# Mutating an antibody Fv against a PAS domain-containing protein

Target, a PAS domain-containing protein (residues unprefixed): MEKAEVIKAFHLMWDNYPESAMLIDKKRNIIAANKVAPSTGRIEGNKCALVEPLEQHKGCRAEEAWKNGEASYRKKVGKLGDVVSFWIPVDGYPDYLVHFSVGSIQKYEYNV

Starting Fv (heavy chain H:, light chain L:, each numbered sequentially): VH: QVQLQQSGPDVVRPGVSVKISCKGSGYTFTDVYIHWVKQSHAKSLEWIGVIKPGDGITKYNQKFKGKAAITVDKSSSTAYLELARLTSEDSAIYYCASNKNPTLMNYWGQGTSVTVSS VL: DIVLTQSPATLSVTPGDSVSLSCRASQTIYEALHWYQQKSHESPRLLIKYAKTLESGIPSRFSGSGSGTDFTLSINSVETEDFGMYFCQQVYKVPLTFGAGTKLELK

Predicted structure:
């Protein structure tokens, strides 16, 4: 799948995700961002390091995901409670990761 | 109260460089992003780039690579725009602008006029 | 680069008129669009962020609408202090870009 096809697939799958999601390359460029991401400062063409907290880049979970070819994650306490961030390799295209979080801009409750 | 105070106007000859300052007050300098914007004659606005003062990471509009350099001095809460090898095309008003979000610019400096004359 | 086309270039009105200013993007930018006002000899002033959200301190006669490629800034009952330039800006993709502006002027 060419870069253009990966970008198209990313938008097809992630544009309606209710938090920020990004497609990133090995140089940590944001090569695509979903509908919500710009409202958090995450836009296509910026580097992750520009828009992310410095602490989030320590121990680089993206490098772990690329090295192992499988998802990596980090759990932390955020403004709204627990936040889990994921870095997921694009199957068949090891130069790309999808990066997103759960709990960063909204809180999820148990079903009643 | 957030304020951005820019250096005064410059009239310069072609071929020299100029360095514009933007001093911030009323906020923590490392909590914001500083943008630079060029306004050529009364209407045309162009984004030059952005800097994250806490770690010095920048992103430039490709059009201004090689022309513009954005830096900060954290100890004085001042951002700088340096413009190299000026030509008449560089005559413009240059603004700094800031926000905690790198996509917003709700605080603006007063602008710095640069005039390049032969 | 994403091109923003603003229309009309000039809009001549009488105070009390209601007006709409258009901004069209060359590709979808969802709602990643801001509106600025610039009066003569002043810095730009943020009016509307993310297409629809009024910035704090901006009068409620200003409103924004649209998504995707077509965006509108509306001014309900123009006041004399509203005359000046209005710019849209996209914040979807680097480089950040502005429209060429609409001049709102006294008829």
């Amino acid at each position: 799948m060419e870069k253009a096809e990966v970008i198209k697939a990313f938008h097809l799958m992630w544009d309606n995700y209710p938090e920020s999601a990004m497609l990133i390359d090995k140089k940590r460029n944001i090569i695509a961002a979903n509908k919500v991401a710009p409202s958090t400062g995450r836009i296509e063409g910026n580097k992750c390091a520009l828009v992310e907290p410095l602490e989030q880049h320590k121990g680089c979970r993206a490098e772990e995901a690329w090295k192992n070819g499988e998802a990596s994650y980090r759990k932390k306490v955020g403004k709204l409670g627990d936040v889990v961030s994921f870095w997921i390799p694009v199957d068949g295209y090891p130069d790309y990761l999808v990066h997103f979080s759960v709990g960063s801009i909204q809180k999820y409750e148990y079903n009643v | 109260q957030v304020q951005l105070q820019q250096s005064g106007p410059d009239v310069v000859r072609p071929g020299v460089s100029v360095k514009i300052s933007c001093k911030g007050s009323g906020y923590t300098f490392t909590d914001v992003y500083i943008h630079w914007v060029k306004q050529s004659h009364a209407k045309s606005l162009e984004w030059i780039g952005v800097i994250k003062p806490g770690d010095g990471i920048t992103k430039y509009n490709q059009k201004f690579k090689g022309k513009a350099a954005i830096t900060v001095d954290k100890s004085s809460s001042t951002a700088y725009l340096e413009l190299a090898r000026l030509t008449s095309e560089d005559s413009a008003i240059y603004y700094c602008a800031s926000n905690k979000n790198p996509t917003l610019m709700n605080y603006w400096g007063q602008g710095t006029s640069v005039t390049v004359s032969s | 680069d994403i091109v923003l086309t603003q229309s009309p270039a000039t809009l001549s009105v009488t105070p009390g008129d209601s007006v709409s200013l258009s901004c069209r993007a060359s590709q979808t930018i969802y709602e990643a669009l801001h509106w600025y006002q610039q009066k003569s000899h002043e810095s730009p002033r943020l009016l509307i962020k993310y297409a629809k959200t009024l910035e704090s301190g901006i009068p409620s006669r200003f409103s924004g609408s649209g998504s995707g490629t077509d965006f509108t800034l509306s001014i309900n009952s123009v006041e004399t202090e509203d005359f000046g330039m209005y710019f849209c800006q996209q914040v979807y993709k680097v480089p950040l870009t502005f429209g060429a502006g609409t001049k709102l002027e006294l008829k």

Every structure and binding outcome described here is a computational prediction, not a measurement.

## Trial 1: L:Y50G and L:Y92D

Problem: How does replacing these light-chain tyrosines affect the starting design?

Solution: Predicted affinity is far lower, and the parent sequence stays. Originally, L:Y50 in CDR-L2 rests against S39, while L:Y92 in CDR-L3 grazes H11, A33, P38, I43 and E44. The variant cannot be placed reliably on the target, so its contacts are unknown, and neither mutation can be blamed alone.

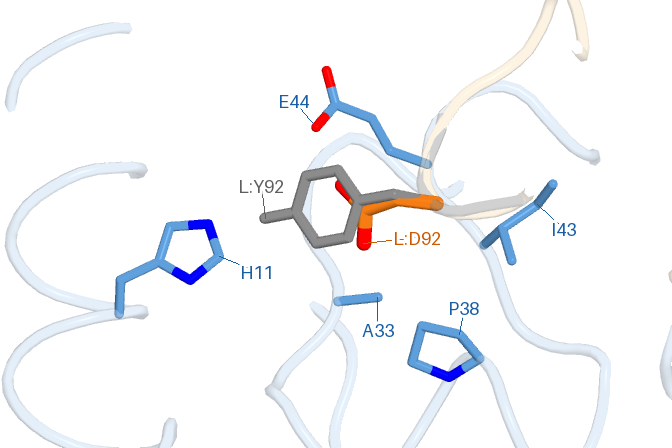
L:Y92D overlaid on the parent pose near H11, I43 and E44, with the old side chain gray, the new one orange and target residues blue. Dashes in these pictures mark polar contacts in a single prediction; the discussion ignores those that don't recur across predictions.

## Trial 2: H:N101I

Problem: What happens when isoleucine replaces this CDR-H3 asparagine?

Solution: The mutation is computed to be favorable and enters the parent sequence. H:N101 hydrogen-bonds to the S39 backbone, whereas isoleucine only brushes S39, T40 and G41. Nearby, H:T103 gains a hydrogen bond to the P38 backbone, suggesting that the loop settles into a better position.

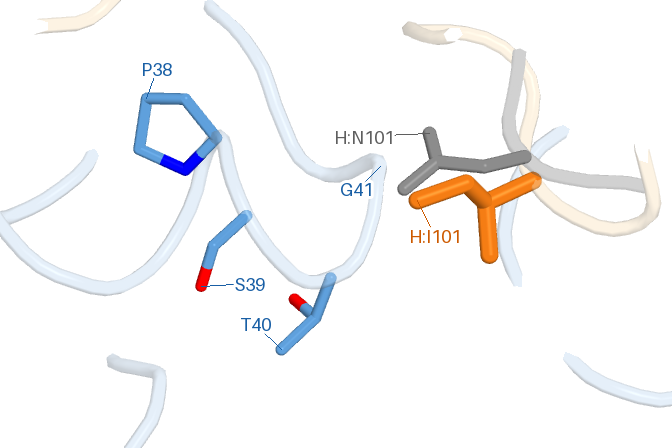
H:N101I beside P38, S39, T40 and G41.

## Trial 3: H:I57L and H:P102F

Problem: How does leucine in CDR-H2 fare together with phenylalanine in CDR-H3?

Solution: The pair outperforms the parent sequence in silico and is carried forward. H:L57 covers A49 and L50 as isoleucine does. Where proline meets only G41, H:F102 also reaches I43, N46 and V51. Elsewhere, H:K59 gains contact with L50, and L:K93 loses its salt bridge to E44. An aromatic ring covering a largely nonpolar patch plausibly explains the gain, though neither mutation is tested alone.

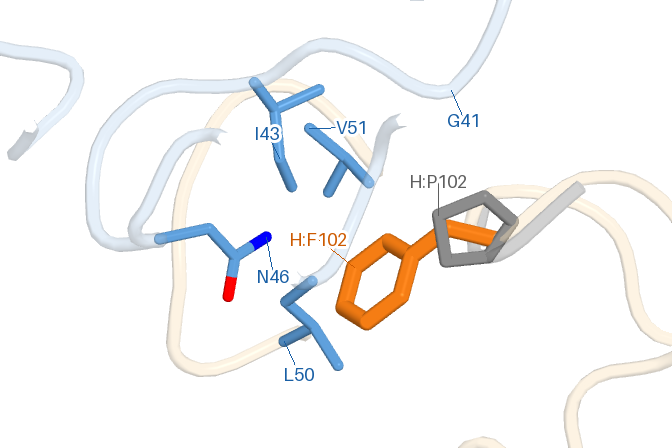
H:P102F with G41, I43, N46, L50 and V51.

## Trial 4: L:A32N

Problem: What does a larger, polar side chain do at this CDR-L1 position?

Solution: Predicted affinity is lower, so alanine stays. Both residues lie against P38, and the salt bridge from L:K93 to E44 returns. The nonpolar proline ring probably suits a methyl group better than an amide that needs hydrogen-bond partners.

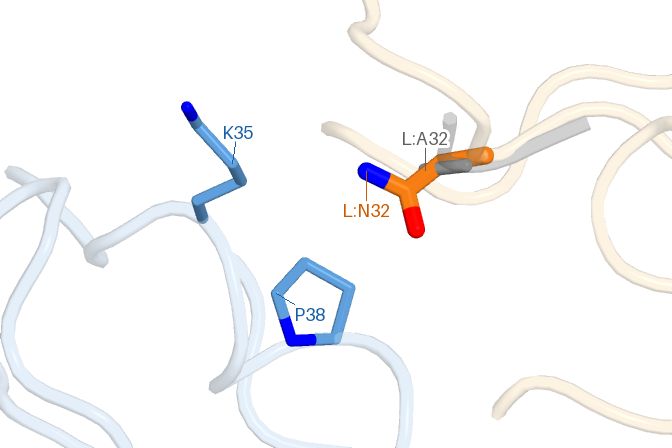
L:A32N near K35 and P38.

## Trial 5: H:G54P and H:T103K

Problem: What follows from proline in CDR-H2 and lysine in CDR-H3?

Solution: The pair is computed to be strongly unfavorable and is dropped. In the parent sequence, H:G54 skims target L54, while H:T103 bonds to the P38 backbone and nestles against G41 and I43. No dependable pose emerges for the variant. Lysine may be too long for this site, or proline may distort its loop.

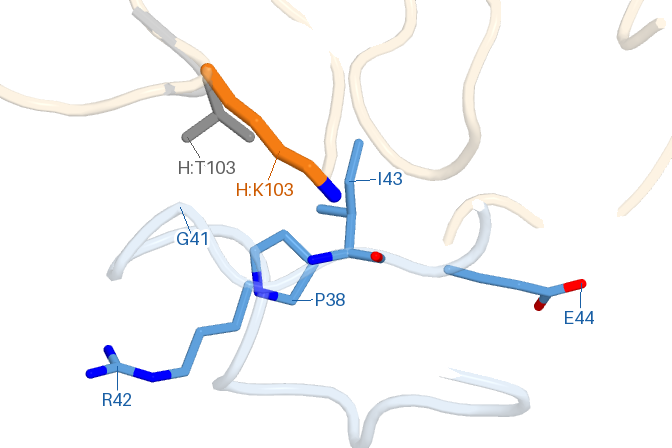
H:T103K overlaid on the parent pose near P38, G41 and I43.

## Trial 6: H:K52I

Problem: What is the effect of making this CDR-H2 lysine nonpolar?

Solution: The variant underperforms by a wide margin in silico, and lysine remains. H:K52 hydrogen-bonds to the backbone of A49 and E52 while leaning on L50. Isoleucine keeps only the L50 contact. Losing the amine appears to outweigh the restored L:K93 salt bridge and new packing of L:V94 against N46.

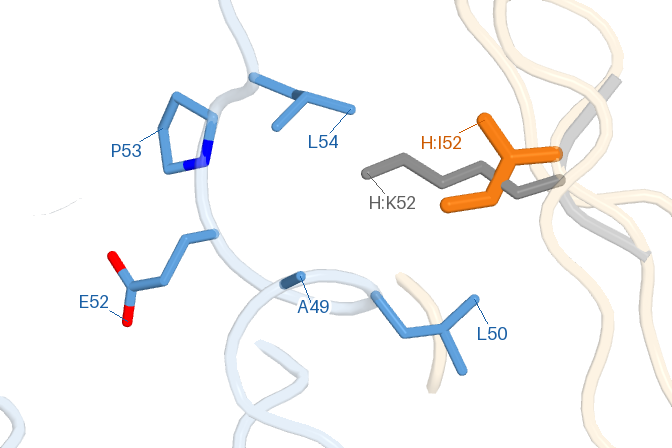
H:K52I beside A49, L50 and E52.

## Trial 7: H:K52Y

Problem: How does tyrosine fare at the same position?

Solution: It is computed to be unfavorable and is not kept. Tyrosine merely grazes L50 and P53, and the light chain gains the same contacts as in trial 6. Its hydroxyl can donate a hydrogen bond, but the rigid ring apparently cannot aim it at lysine's backbone partners.

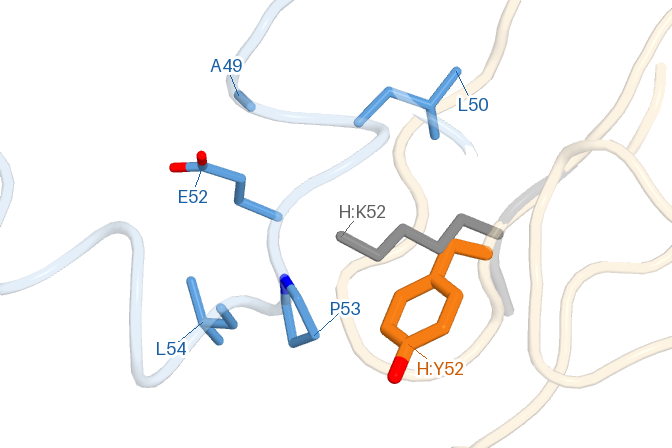
H:K52Y with A49, L50, E52 and P53.

## Trial 8: H:V32T, H:N106S and L:Y92F

Problem: What do these modest side-chain changes do together?

Solution: Predicted affinity is essentially unchanged, and the parent sequence stands. Neither heavy-chain position holds a consistent target contact before or after. Without its hydroxyl, L:F92 still brushes I43 and E44 and loses only a faint contact with H11.

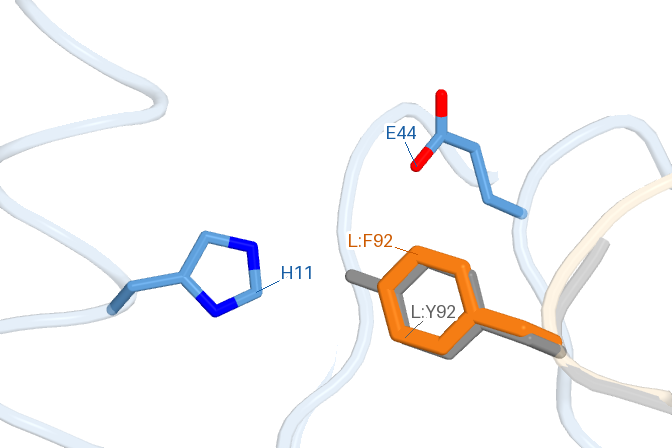
L:Y92F near H11 and E44.

## Trial 9: H:K52L and L:Y92L

Problem: What results from leucine at both positions?

Solution: Predicted affinity is much lower, and both mutations are discarded. H:L52 hardly reaches L50 and lacks lysine's backbone bonds. L:L92 stays in loose contact, now with P38, I43 and E44, and the L:K93 salt bridge returns. Trials 6 and 7 point to the missing lysine as the likely main cause.

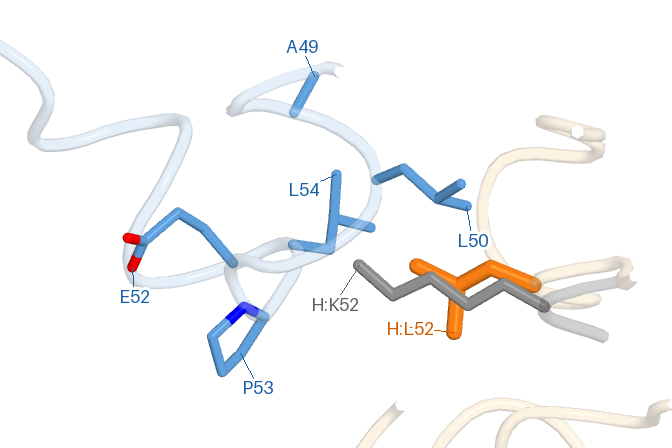
H:K52L beside A49, L50 and E52.

## Trial 10: L:Y50L

Problem: How does leucine compare with tyrosine in CDR-L2?

Solution: The mutation is computed to be about neutral and is not adopted. In the current parent sequence, L:Y50 lies against P38 and S39 and bonds to the P38 backbone. Leucine retains only the S39 packing, which suggests that the ring and its hydrogen bond are dispensable.

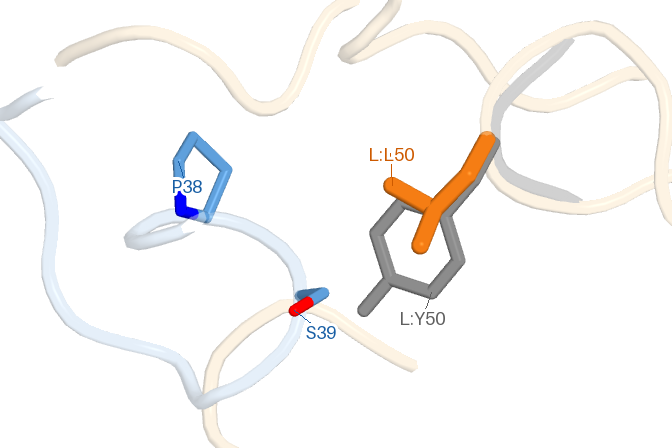
L:Y50L with P38 and S39.

## Trial 11: H:F102H and L:Y92H

Problem: What happens with histidine in both CDR3 loops?

Solution: The variant greatly underperforms in silico and is set aside. H:H102 keeps I43 and V51 and hydrogen-bonds to N46, but loses G41. L:H92 skims I43 and E44, no longer H11. H:Y33 gains a bond to the V51 backbone, and the L:K93 salt bridge returns. These polar gains may not repay placing a polar ring on hydrophobic residues, although L:Y92H could also contribute.

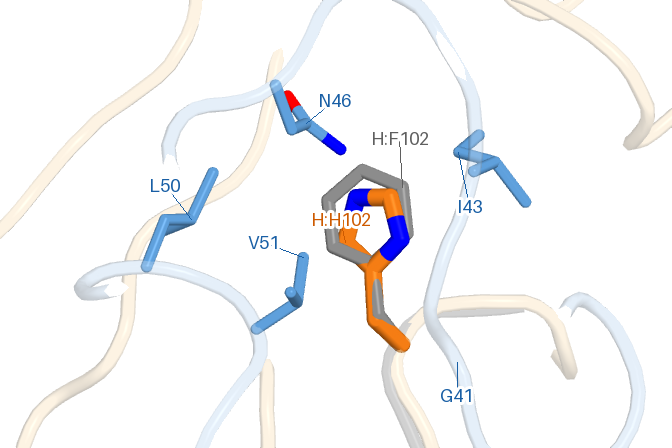
H:F102H with G41, I43, N46 and V51.

## Trial 12: H:P53A, L:Y30L and L:Y92F

Problem: How does L:Y92F fare alongside mutations in CDR-H2 and CDR-L1?

Solution: Predicted affinity is higher, and all three join the parent sequence. L:L30 trades tyrosine's hydrogen bond to D15 for packing against it, and keeps K35. L:F92 now settles against H11, while H:A53, like the proline, makes no lasting contact. H:Y33 gains a bond to the V51 backbone, and L:E31 meets K35. The loops may seat better overall, but no single mutation can be credited.

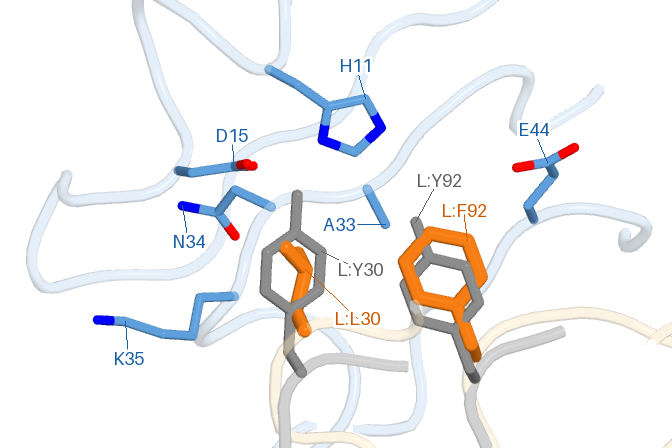
L:Y30L and L:Y92F near H11, D15, K35 and E44.

## Trial 13: H:L57Y

Problem: What does an aromatic ring do at this CDR-H2 position?

Solution: It is computed to be highly unfavorable, so leucine stays. Leucine covers A49 and L50, but tyrosine meets only L50. H:Y33 also loses its bond to V51, though the L:K93 salt bridge returns. Since isoleucine and leucine both fit here, the bulkier ring probably disturbs the neighboring contacts.

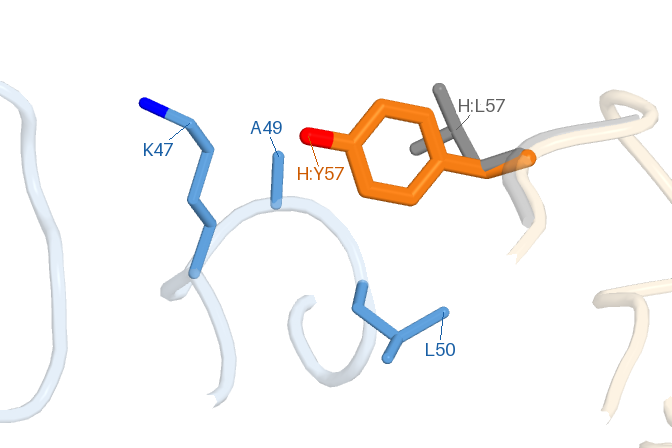
H:L57Y beside K47, A49 and L50.

## Trial 14: H:K59Y, L:E31L and L:F92M

Problem: What comes of removing two charges and introducing methionine?

Solution: Predicted affinity is far lower, and none is retained. H:Y59 keeps L50 but loses lysine's bond to the G45 backbone. L:L31 still meets K35, while L:M92 trades H11 packing for a main-chain bond with E44. H:F102 loses N46 and L:L30 loses D15. Together, these losses seem to outweigh the gains, which include the L:K93 salt bridge and L:V94 reaching N46.

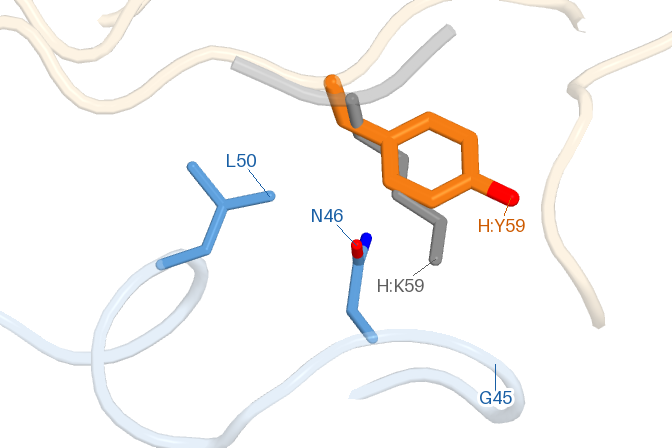
H:K59Y with G45, N46 and L50.

## Trial 15: H:D55M, H:F102I and L:F92S

Problem: How does replacing an aspartate and two phenylalanines turn out?

Solution: The variant underperforms in silico, leaving the parent sequence in place. H:M55 gives up target L54 and only grazes A49. H:I102 keeps G41, L50 and V51 but loses I43 and N46. L:S92 exchanges H11 packing for a main-chain bond with E44, and the L:K93 salt bridge returns. Reduced packing at any of these sites could explain the result.

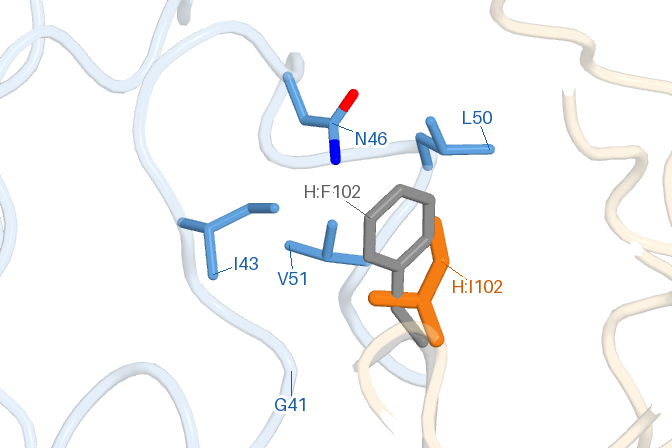
H:F102I with G41, I43, N46, L50 and V51.

## Trial 16: H:D55V, H:I101S and L:V94T

Problem: What is the net effect of changing polarity in three loops?

Solution: The variant roughly matches the parent sequence in silico and is not carried forward. H:V55 preserves the contact with target L54, while H:S101 loosens the one with T40. L:T94 keeps the main-chain bond with E44 but swaps packing against I43 and G45 for a bond to the G45 backbone. H:K52 adds a bond to the L50 backbone. New hydrogen bonds may balance lost packing.

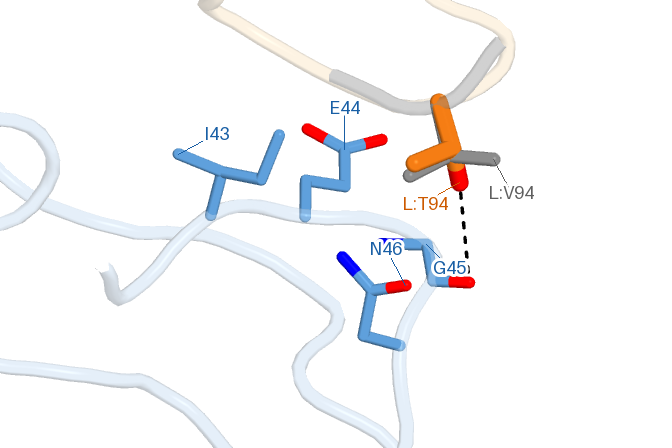
L:V94T beside I43, E44 and G45.

## Trial 17: H:T103Q, L:E31W and L:K93H

Problem: How do glutamine, tryptophan and histidine fare at these interface positions?

Solution: The combination is computed to be very unfavorable and is rejected. In the parent sequence, H:T103 bonds to the P38 backbone and fits among P38, G41 and I43, while L:E31 meets K35 and L:K93 meets E44. The variant has no trustworthy pose to explain the loss. As in trial 5, a longer replacement for H:T103 is a possible but unproven cause.

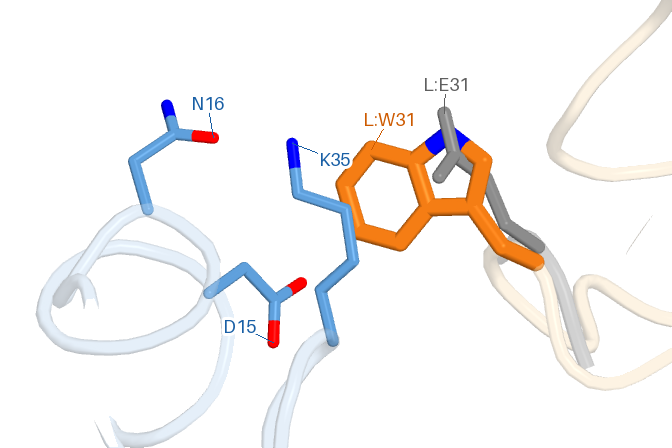
L:E31W overlaid on the parent pose near D15, N16 and K35.

## The design with H:P53A, H:I57L, H:N101I, H:P102F, L:Y30L and L:Y92F

The best design combines trials 2, 3 and 12. Its predicted affinity is far higher than that of the starting Fv, and its interface is modelled with confidence.

Final sequence: VH: QVQLQQSGPDVVRPGVSVKISCKGSGYTFTDVYIHWVKQSHAKSLEWIGVIKAGDGLTKYNQKFKGKAAITVDKSSSTAYLELARLTSEDSAIYYCASNKIFTLMNYWGQGTSVTVSS VL: DIVLTQSPATLSVTPGDSVSLSCRASQTILEALHWYQQKSHESPRLLIKYAKTLESGIPSRFSGSGSGTDFTLSINSVETEDFGMYFCQQVFKVPLTFGAGTKLELK

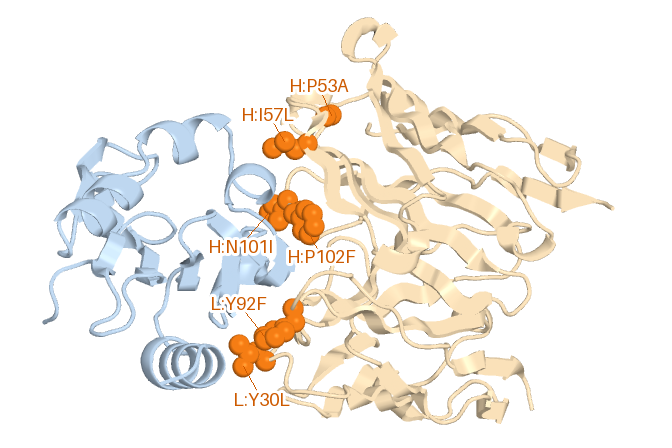
The final complex, with the target pale blue, the binder pale orange and side chains that differ from the start as orange spheres.

## What this target wants from a binder

The predictions favor nonpolar packing combined with hydrogen bonds to the target's backbone. The clearest preference is for H:K52, whose long, flexible side chain donates to A49 and E52. H:Y33, H:K59, H:T103 and the main chain of L:V94 also bond to backbone, though their individual contributions are not isolated.

For packing, the favored design puts a hydrophobic aromatic ring, H:F102, over I43, L50 and V51, and medium aliphatic residues at H:L57 and H:I101. Small L:A32 suits P38, while L:L30 covers D15 and K35 and L:F92 meets H11. L:Y50 tolerates leucine.

The predictions argue against replacing H:K52, putting tyrosine in place of H:L57 or introducing an amide at L:A32. Combined mutations also caution against lengthening H:T103, replacing H:K59, or making H:F102 smaller or more polar. The salt bridge between L:K93 and E44 is a poor guide, since it reappears in many variants with lower predicted affinity.